# Editing a minibinder against a Solidesulfovibrio response regulator receiver protein

Target, the receiver protein: MTSERIRVLIIDDEALLGLAAQDYLEDEGRFEAFVAEDAESGLDLLRRQAIDVCLVDLRLPGSSGIEFMLQAQDLYPALRFLVHTGSPEEQFPKAIMQDIPGFRGVLYKPVADMEVIVRALDNALR

Starting minibinder, 92 residues: MAETEEERERRYRRNYPYLMYLAEKIVEAKGEKRERLIEAFREVMARNGLSEEGDRAIEELERIRERGVDEEEKERVVDDYARLLAEAEEAQ

In silico complex, binder last:
Amino acid sequence: MTSERIRVLIIDDEALLGLAAQDYLEDEGRFEAFVAEDAESGLDLLRRQAIDVCLVDLRLPGSSGIEFMLQAQDLYPALRFLVHTGSPEEQFPKAIMQDIPGFRGVLYKPVADMEVIVRALDNALR
Amino acid sequence: MAETEEERERRYRRNYPYLMYLAEKIVEAKGEKRERLIEAFREVMARNGLSEEGDRAIEELERIRERGVDEEEKERVVDDYARLLAEAEEAQ
């Protein structure tokens, strides 16, 4: 029997957010969640683990979430992305959407409750 | 100056839902899952220079768990540590 869980990679250097989101998604029951605290660790995990969707912070230590998505999309054409950002001023997805065909939307921090993340993942996987 | 206080308040509001979720799970979860959450929470607090505060938070949550649900006390614990984290993140 193969796994039926949706595999989510959370790339965010805010450790509390990663921990809470991972636990919530796994408790929901349809997801298996992984956490990487920077782009390099995220790319390493993608090489070792099949992932269906990434939740990506635009601001990462030493790099850009946009650069992560560009690199990951080139390597994994079926991978999908949600952006998870703390700044409304960083809303520039239209130009980026053409370069990242797996881009599926933006979540703004803080989410009011964790179910918001689940709904966004469901929309991203349609 | 006003900017700094606004930033601290934003970090507090950002962290609060996640801390509330974790506090609820630490109070209600069982077995290995609970122990992993406690250890991960301690690690996060320690990285922010708040090791003693993290240990105290866990001790307070354990008392809540043992006595049964007291939502007001749980909310006070979460509020206290969300503010501490917002201050610690600013300093780093």

The site centered on a target helix with a nonpolar stretch (A15, L16, L17, L19, A20) followed by D23, Y24 and D27. Nearby target loops supplied the charged E14, E37 and R59, along with P110, V111 and A112. The binder faced this surface mainly with helices 1 and 2.

All structures here were computer models, and the binding outcomes were predicted from them rather than measured. At each step, a script edited the best binder so far, the incumbent, and the result was compared with it.

## Helix 1 and the nonpolar stretch

Step 1 was N15->V in helix 1, where the asparagine had only grazed target L16. Predicted affinity rose, and the edit was kept. The valine rested against target L17, while binder Y18 gained contact with target H84, including a hydrogen bond, and binder L22 reached target L16. A small nonpolar side chain probably suited these leucines better than an amide did.

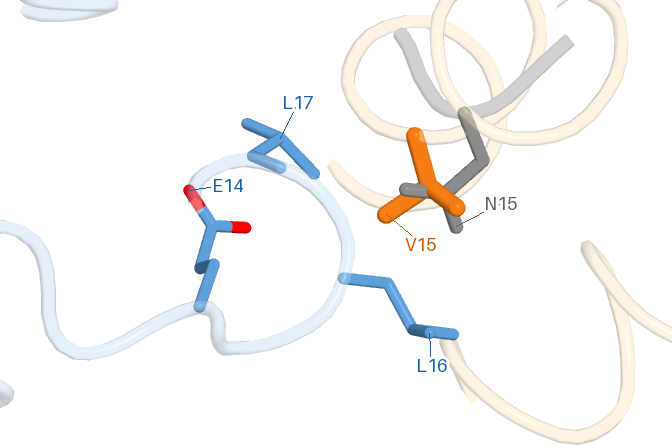
N15->V near target E14, L16 and L17, with the old side chain in gray, the new one in orange and target residues in blue. Throughout, dashed lines are the polar contacts of just the one model drawn; the description keeps to bonds found in a majority of the models.

Step 2 combined R14->T + Y18->A in helix 1. The arginine had formed a salt bridge with target E14 but lay against the similarly charged target K109. The tyrosine had touched target L17, A20, H84, P110, V111 and M114, with hydrogen bonds to H84 and the V111 backbone.

The pair scored above the incumbent and replaced it. Binder T14 met target L17, binder A18 sat against target L16 and L17, and binder R11 took over the bridge to target E14. Less charge repulsion or a closer fit of the helix may have outweighed the lost contacts, though neither edit was tested alone.

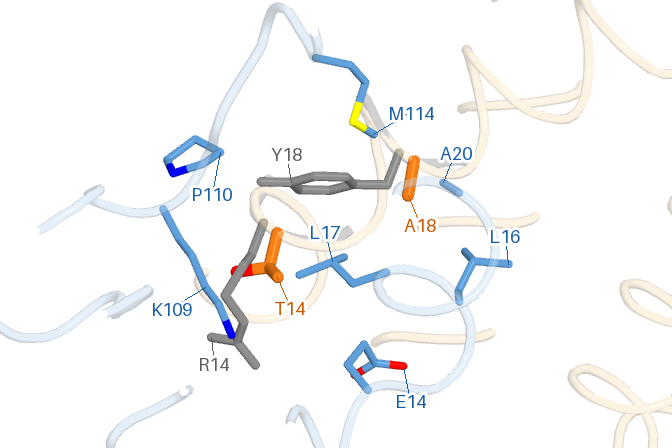
R14->T + Y18->A among target E14, L16, L17, A20, K109, P110 and M114.

In step 3, R11->L + A40->K changed the helix 1 arginine that bridged to target E14 and a helix 2 alanine lying on target L19. This was computed to be unfavorable. The leucine scarcely reached target E14, and the lysine stayed on target L19. Losing the bridge or putting a long charged side chain beside a leucine could each have been costly.

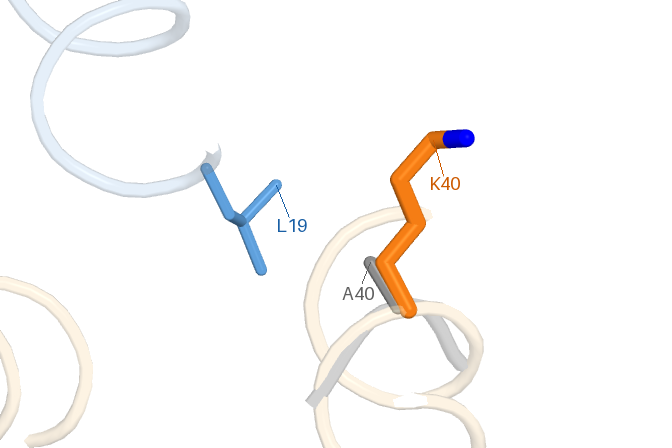
A40->K beside target L19.

Step 4 tried R13->A + V15->P in helix 1. The arginine had brushed target P110, and the valine had by then settled against target E14. Predicted affinity fell sharply. The alanine still brushed target P110, but the proline held no lasting contact, and binder R11 and T14 lost target E14 and L17, respectively. Proline cannot donate a backbone hydrogen bond, so a distorted helix was the likeliest cause.

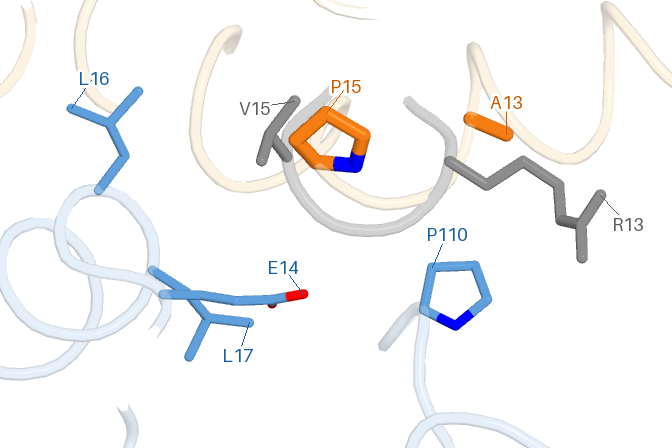
R13->A + V15->P with target E14, L16, L17 and P110.

## Along the target helix

Step 5 paired L22->F + L37->K. Binder L22, in helix 1, had covered target L16, L19 and A20, while binder L37, in helix 2, had leaned on target D23. The variant scored below the incumbent. The phenylalanine kept the same partners, and the lysine bridged to target D23 and D27, but binder K33 lost its own bridge to D23. The lysines may have competed, or the ring may have fitted less well.

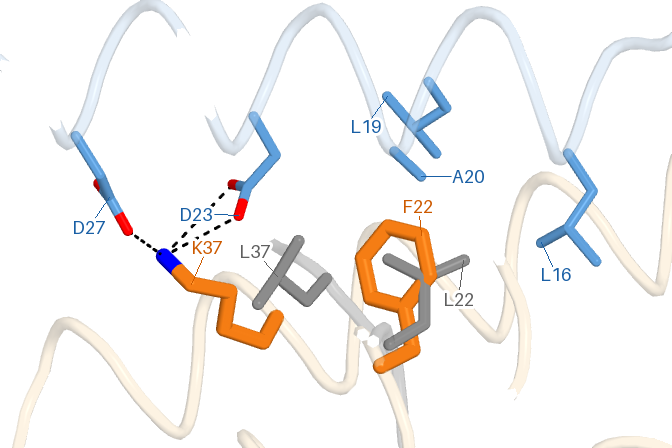
L22->F + L37->K facing target L16, L19, A20, D23 and D27.

Step 6 was A18->V + Y21->F in helix 1. The alanine had touched target L16 and L17. The tyrosine had lain across target A20, D23, Y24 and M114, hydrogen bonding to D23 and the Y24 backbone. The pair was predicted to be severely damaging. The binder could not be placed reliably, so the new contacts were unknown. Crowding by the branched valine and loss of the tyrosine hydroxyl were both plausible causes.

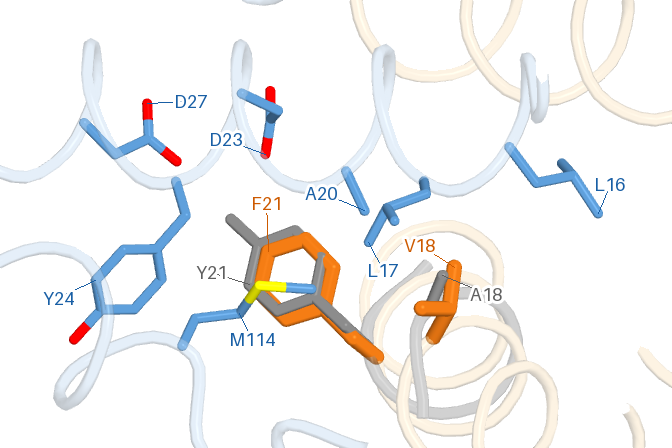
A18->V + Y21->F with target L16, L17, A20, D23, Y24 and M114.

## The P110 loop and the helix 2 contacts

Step 7 made P17->F + L37->A. The helix 1 proline had touched target V111 and A112, and the leucine had touched target D23. The result scored far below the incumbent. The phenylalanine lay on target P110 and A112, while the alanine had no stable partner. Binder L22 lost target L16 and L19, although binder R36 gained a bridge to target D23. Shortening position 37 may have loosened the neighboring nonpolar contacts.

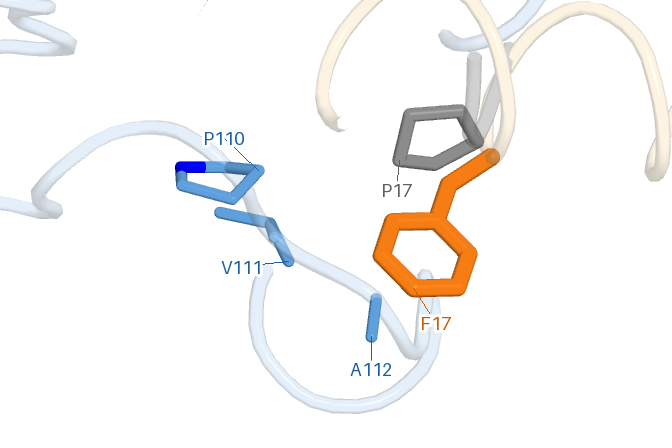
P17->F beside target P110, V111 and A112.

Step 8 tested A40->I alone, at the alanine resting on target L19. Predicted affinity fell. The isoleucine still touched that leucine, but binder L22 lost target L19 and A20, suggesting that the extra bulk propped the surfaces apart.

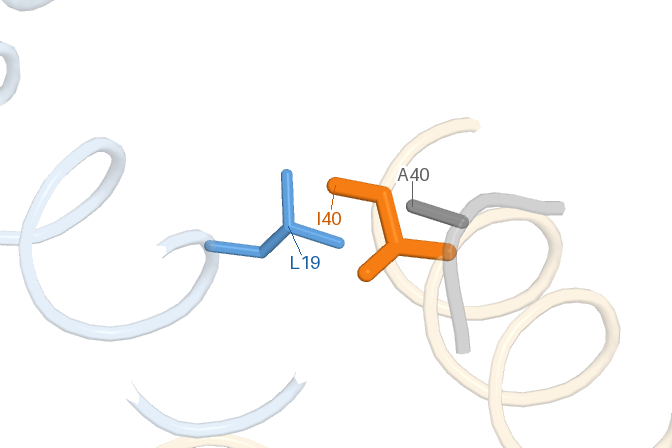
A40->I next to target L19.

In step 9, P17->F + K33->R replaced the proline on target V111 and A112 and the helix 2 lysine bridging to target D23 and D27. This was computed to be favorable, and both edits were carried forward. The phenylalanine met target P110 and A112, and the arginine kept both bridges while also lying against target D27. Binder R13 gained target P110, though binder T14 and V15 lost their contacts.

Better coverage of the loop or of the acidic pair could have explained the gain. Since P17->F also appeared in step 7, L37->A became the stronger suspect there.

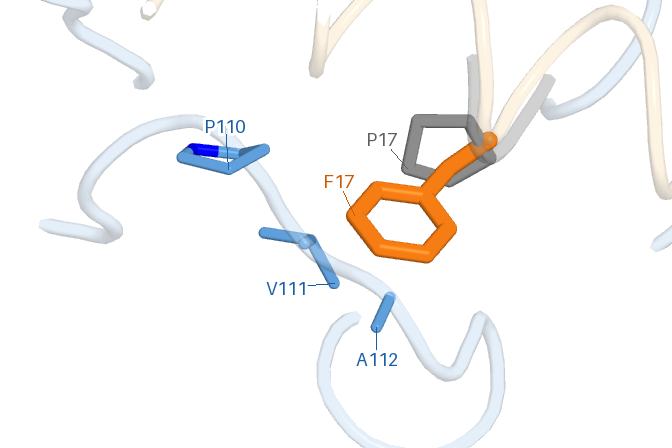
P17->F at the target loop containing P110, V111 and A112.

Step 10 was R10->N, early in helix 1, where the arginine had hydrogen bonded to the backbone of target G86. The edit was predicted to be advantageous and joined the incumbent. The asparagine settled on target P110, and binder T14 and V15 regained target L17 and E14, although binder R11 lost its salt bridge. The shorter side chain perhaps let the helix seat more closely.

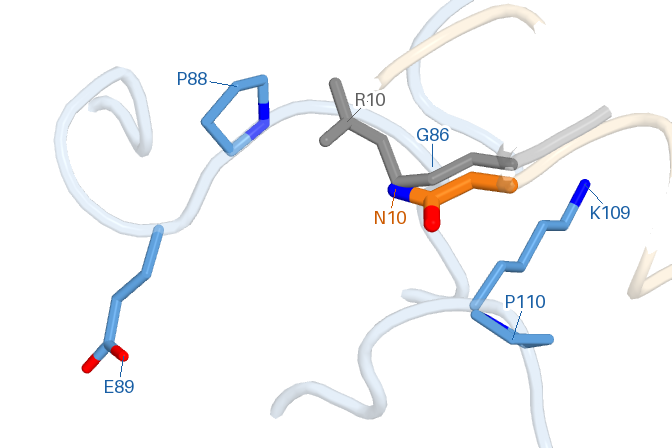
R10->N near target G86, P88, K109 and P110.

## The rim of the interface

Step 11 made E9->L at a helix 1 position with no persistent target contact. It scored below the incumbent. The leucine found no partner either. Elsewhere, binder E7 gained a hydrogen bond to target S87, and binder L85 in helix 4 lost target L16. Any effect was probably indirect.

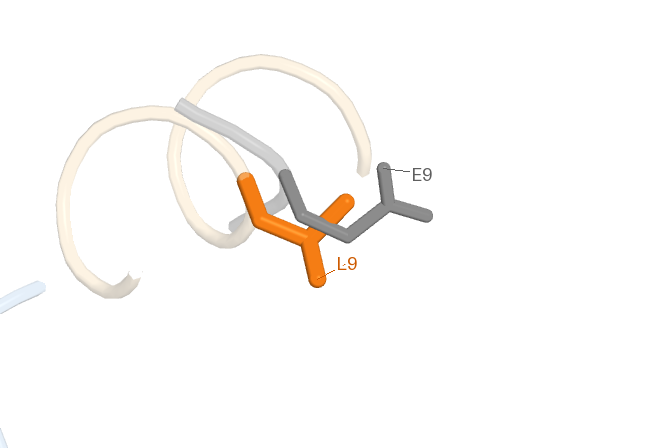
E9->L, with no target residue close enough to draw.

Step 12, K25->H, changed a helix 1 lysine that had only skimmed target D23. It was computed to be unfavorable. The histidine made no steady contact, and binder E7 again bonded to target S87. Histidine is mostly neutral, so some longer-range attraction to the target's acidic patch may have been lost.

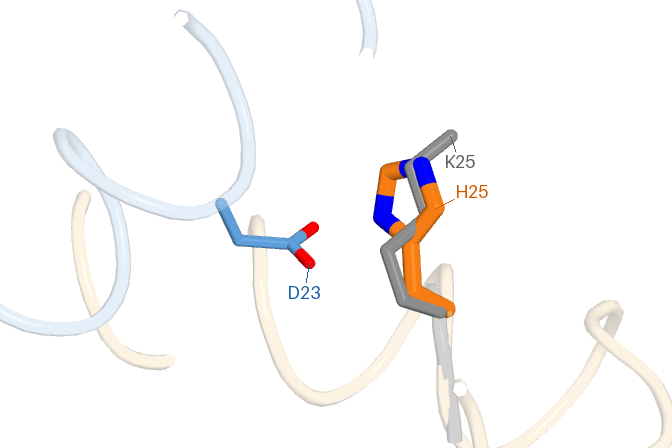
K25->H near target D23.

Step 13 joined E24->R + A40->I. The helix 1 glutamate had no regular target partner, and the alanine had sat on target L19. Predicted affinity fell steeply. The arginine remained unengaged, the isoleucine touched target L19, and binder L22 lost that same leucine. This echoed the apparent crowding in step 8, although the contacts did not explain the larger drop.

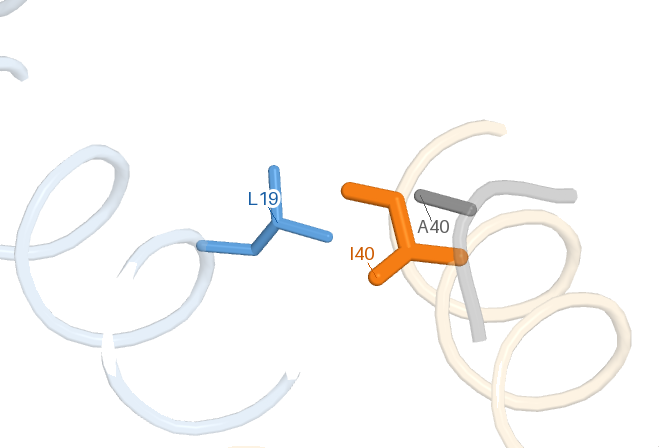
A40->I shown with target L19.

Step 14 was M45->W, at a helix 2 methionine without a stable target contact. The edit was predicted to be damaging. The tryptophan did not engage the target either, and the contacts offered no explanation.

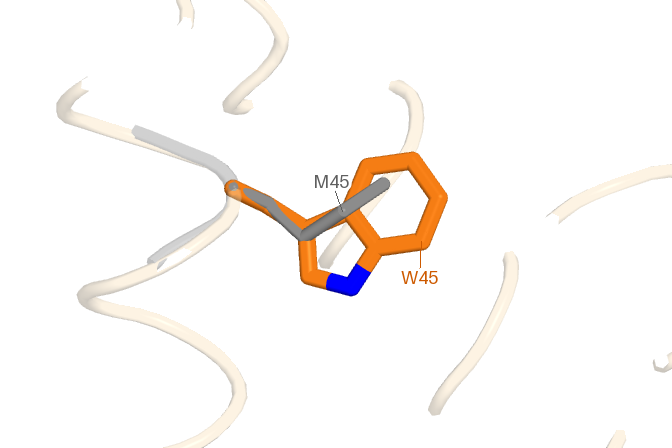
M45->W, with no target residue within drawing distance.

Step 15 combined L37->A + E89->Q. The leucine had touched target L19 and D23, and the helix 4 glutamate had sat near another negative charge, target E14. The pair was computed to be strongly unfavorable. The glutamine hydrogen bonded to target E14, and binder K25 bridged to target D27. However, the alanine lost contact, binder L22 lost target L19, and binder R33 lost its bridge to target D23. As in step 7, removing the leucine looked the more likely cause.

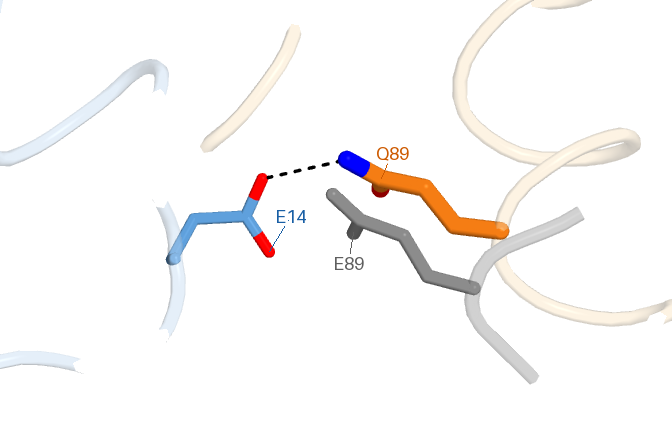
Binder E89->Q beside target E14.

In step 16, E7->L + N10->R changed a helix 1 glutamate bridged to target R59 and the asparagine on target P110. The variant scored below the incumbent. The leucine only grazed target R59 and G86, while the arginine bonded to the target G86 backbone and touched target P88. Reversing step 10 probably contributed, and the missing salt bridge may have added to the cost.

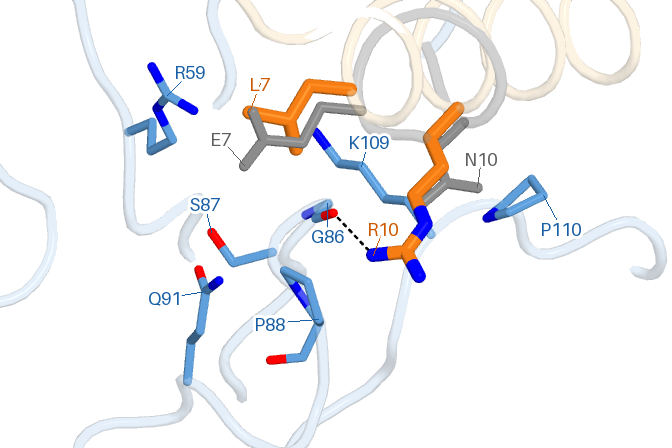
E7->L + N10->R among target R59, G86, S87, P88 and P110.

## The central patch and its acidic neighbors

Step 17 tested A18->E, where the alanine had rested on target L16. Predicted affinity fell a long way. The glutamate touched target L16 and L17 and hydrogen bonded to the L17 backbone, but it also approached target E14, and binder T14 and V15 lost their contacts. Partly burying a carboxylate near another acid probably cost more than the hydrogen bond returned.

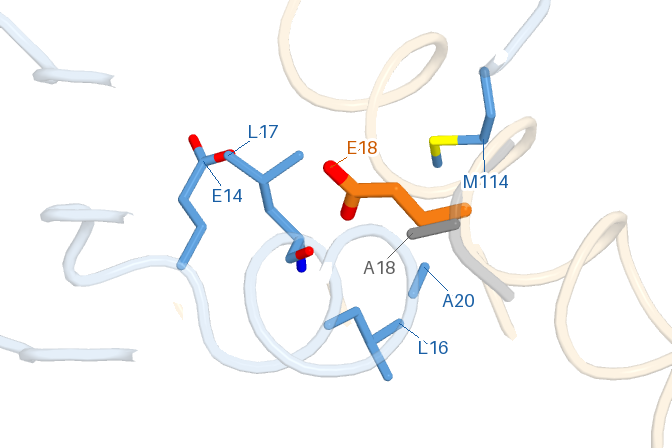
A18->E with target E14, L16, L17, A20 and M114.

Step 18 was A40->V + R47->G in helix 2. The alanine had touched target L19, and the arginine had bridged to target E37. This scored far below the incumbent. The valine stayed on target L19, but the glycine made no lasting contact. The lost bridge, glycine's tendency to weaken helices and extra bulk at position 40 could all have contributed.

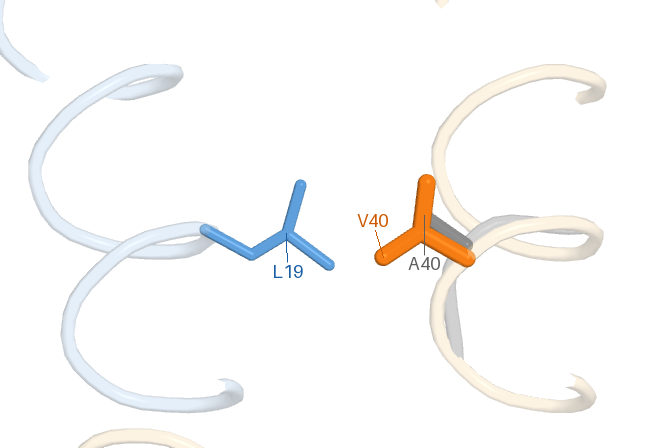
A40->V beside target L19.

Step 19 made Y21->K + L37->E. The tyrosine had covered target A20, D23 and Y24, with hydrogen bonds to the latter two, and the leucine had touched target L19 and D23. The pair was predicted to be highly damaging. No trustworthy arrangement of the complex emerged, so new contacts could not be assigned. Losing the aromatic ring and introducing an acid near target D23 were both reasonable suspects.

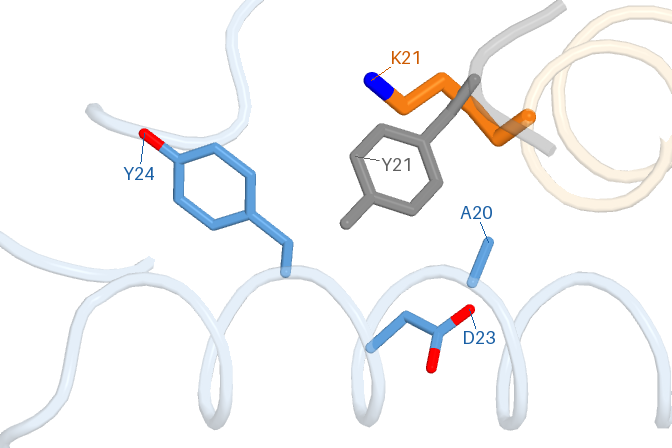
Y21->K with target A20, D23 and Y24.

## The whole interface

The best design was the incumbent from step 10, carrying R10->N + R14->T + N15->V + P17->F + Y18->A + K33->R. Its modeled interface was confident, and its predicted binding scored far above that of the starting design.

Final sequence: MAETEEERENRYRTVYFALMYLAEKIVEAKGERRERLIEAFREVMARNGLSEEGDRAIEELERIRERGVDEEEKERVVDDYARLLAEAEEAQ

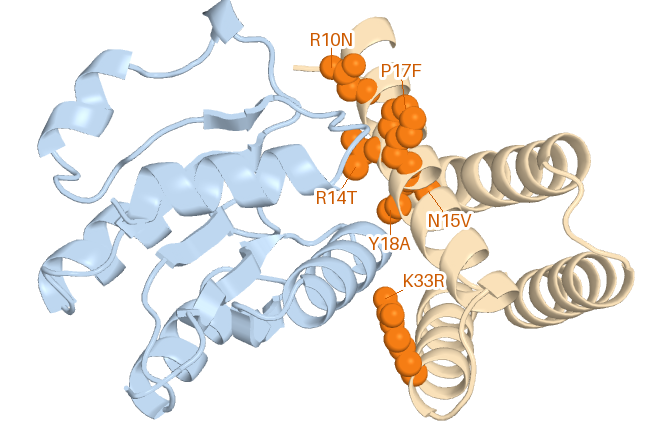
The final complex, with the target in pale blue, the binder in pale orange and side chains that differ from the start as orange spheres.

The predictions favored a compact, largely nonpolar face over the target helix. Binder T14 covered target L17, binder A18, L19, V44 and L85 gathered around target L16, and binder L22, L37 and A40 met target L19. Single edits supported valine over asparagine at position 15, alanine over glutamate at 18, and alanine over isoleucine at 40. Every variant that replaced binder Y21 or L37 scored lower, which argued for a hydrogen-bonding aromatic and a sizable aliphatic side chain there, although those edits always came with another.

Around that center, the favored design matched charges: binder R33 with target D23 and D27, binder R47 with target E37, and binder E7 with target R59. At target P110, the predictions preferred asparagine to arginine at binder position 10, while the advantage of binder F17 was seen only together with R33.

The predictions argued against bulk at binder position 40, an acid at 18 and, less directly, proline or glycine within the contacting helices. Single edits at the peripheral positions 9, 25 and 45 were also computed to be unfavorable. New hydrogen bonds and salt bridges repeatedly failed to raise predicted affinity when the central nonpolar contacts loosened.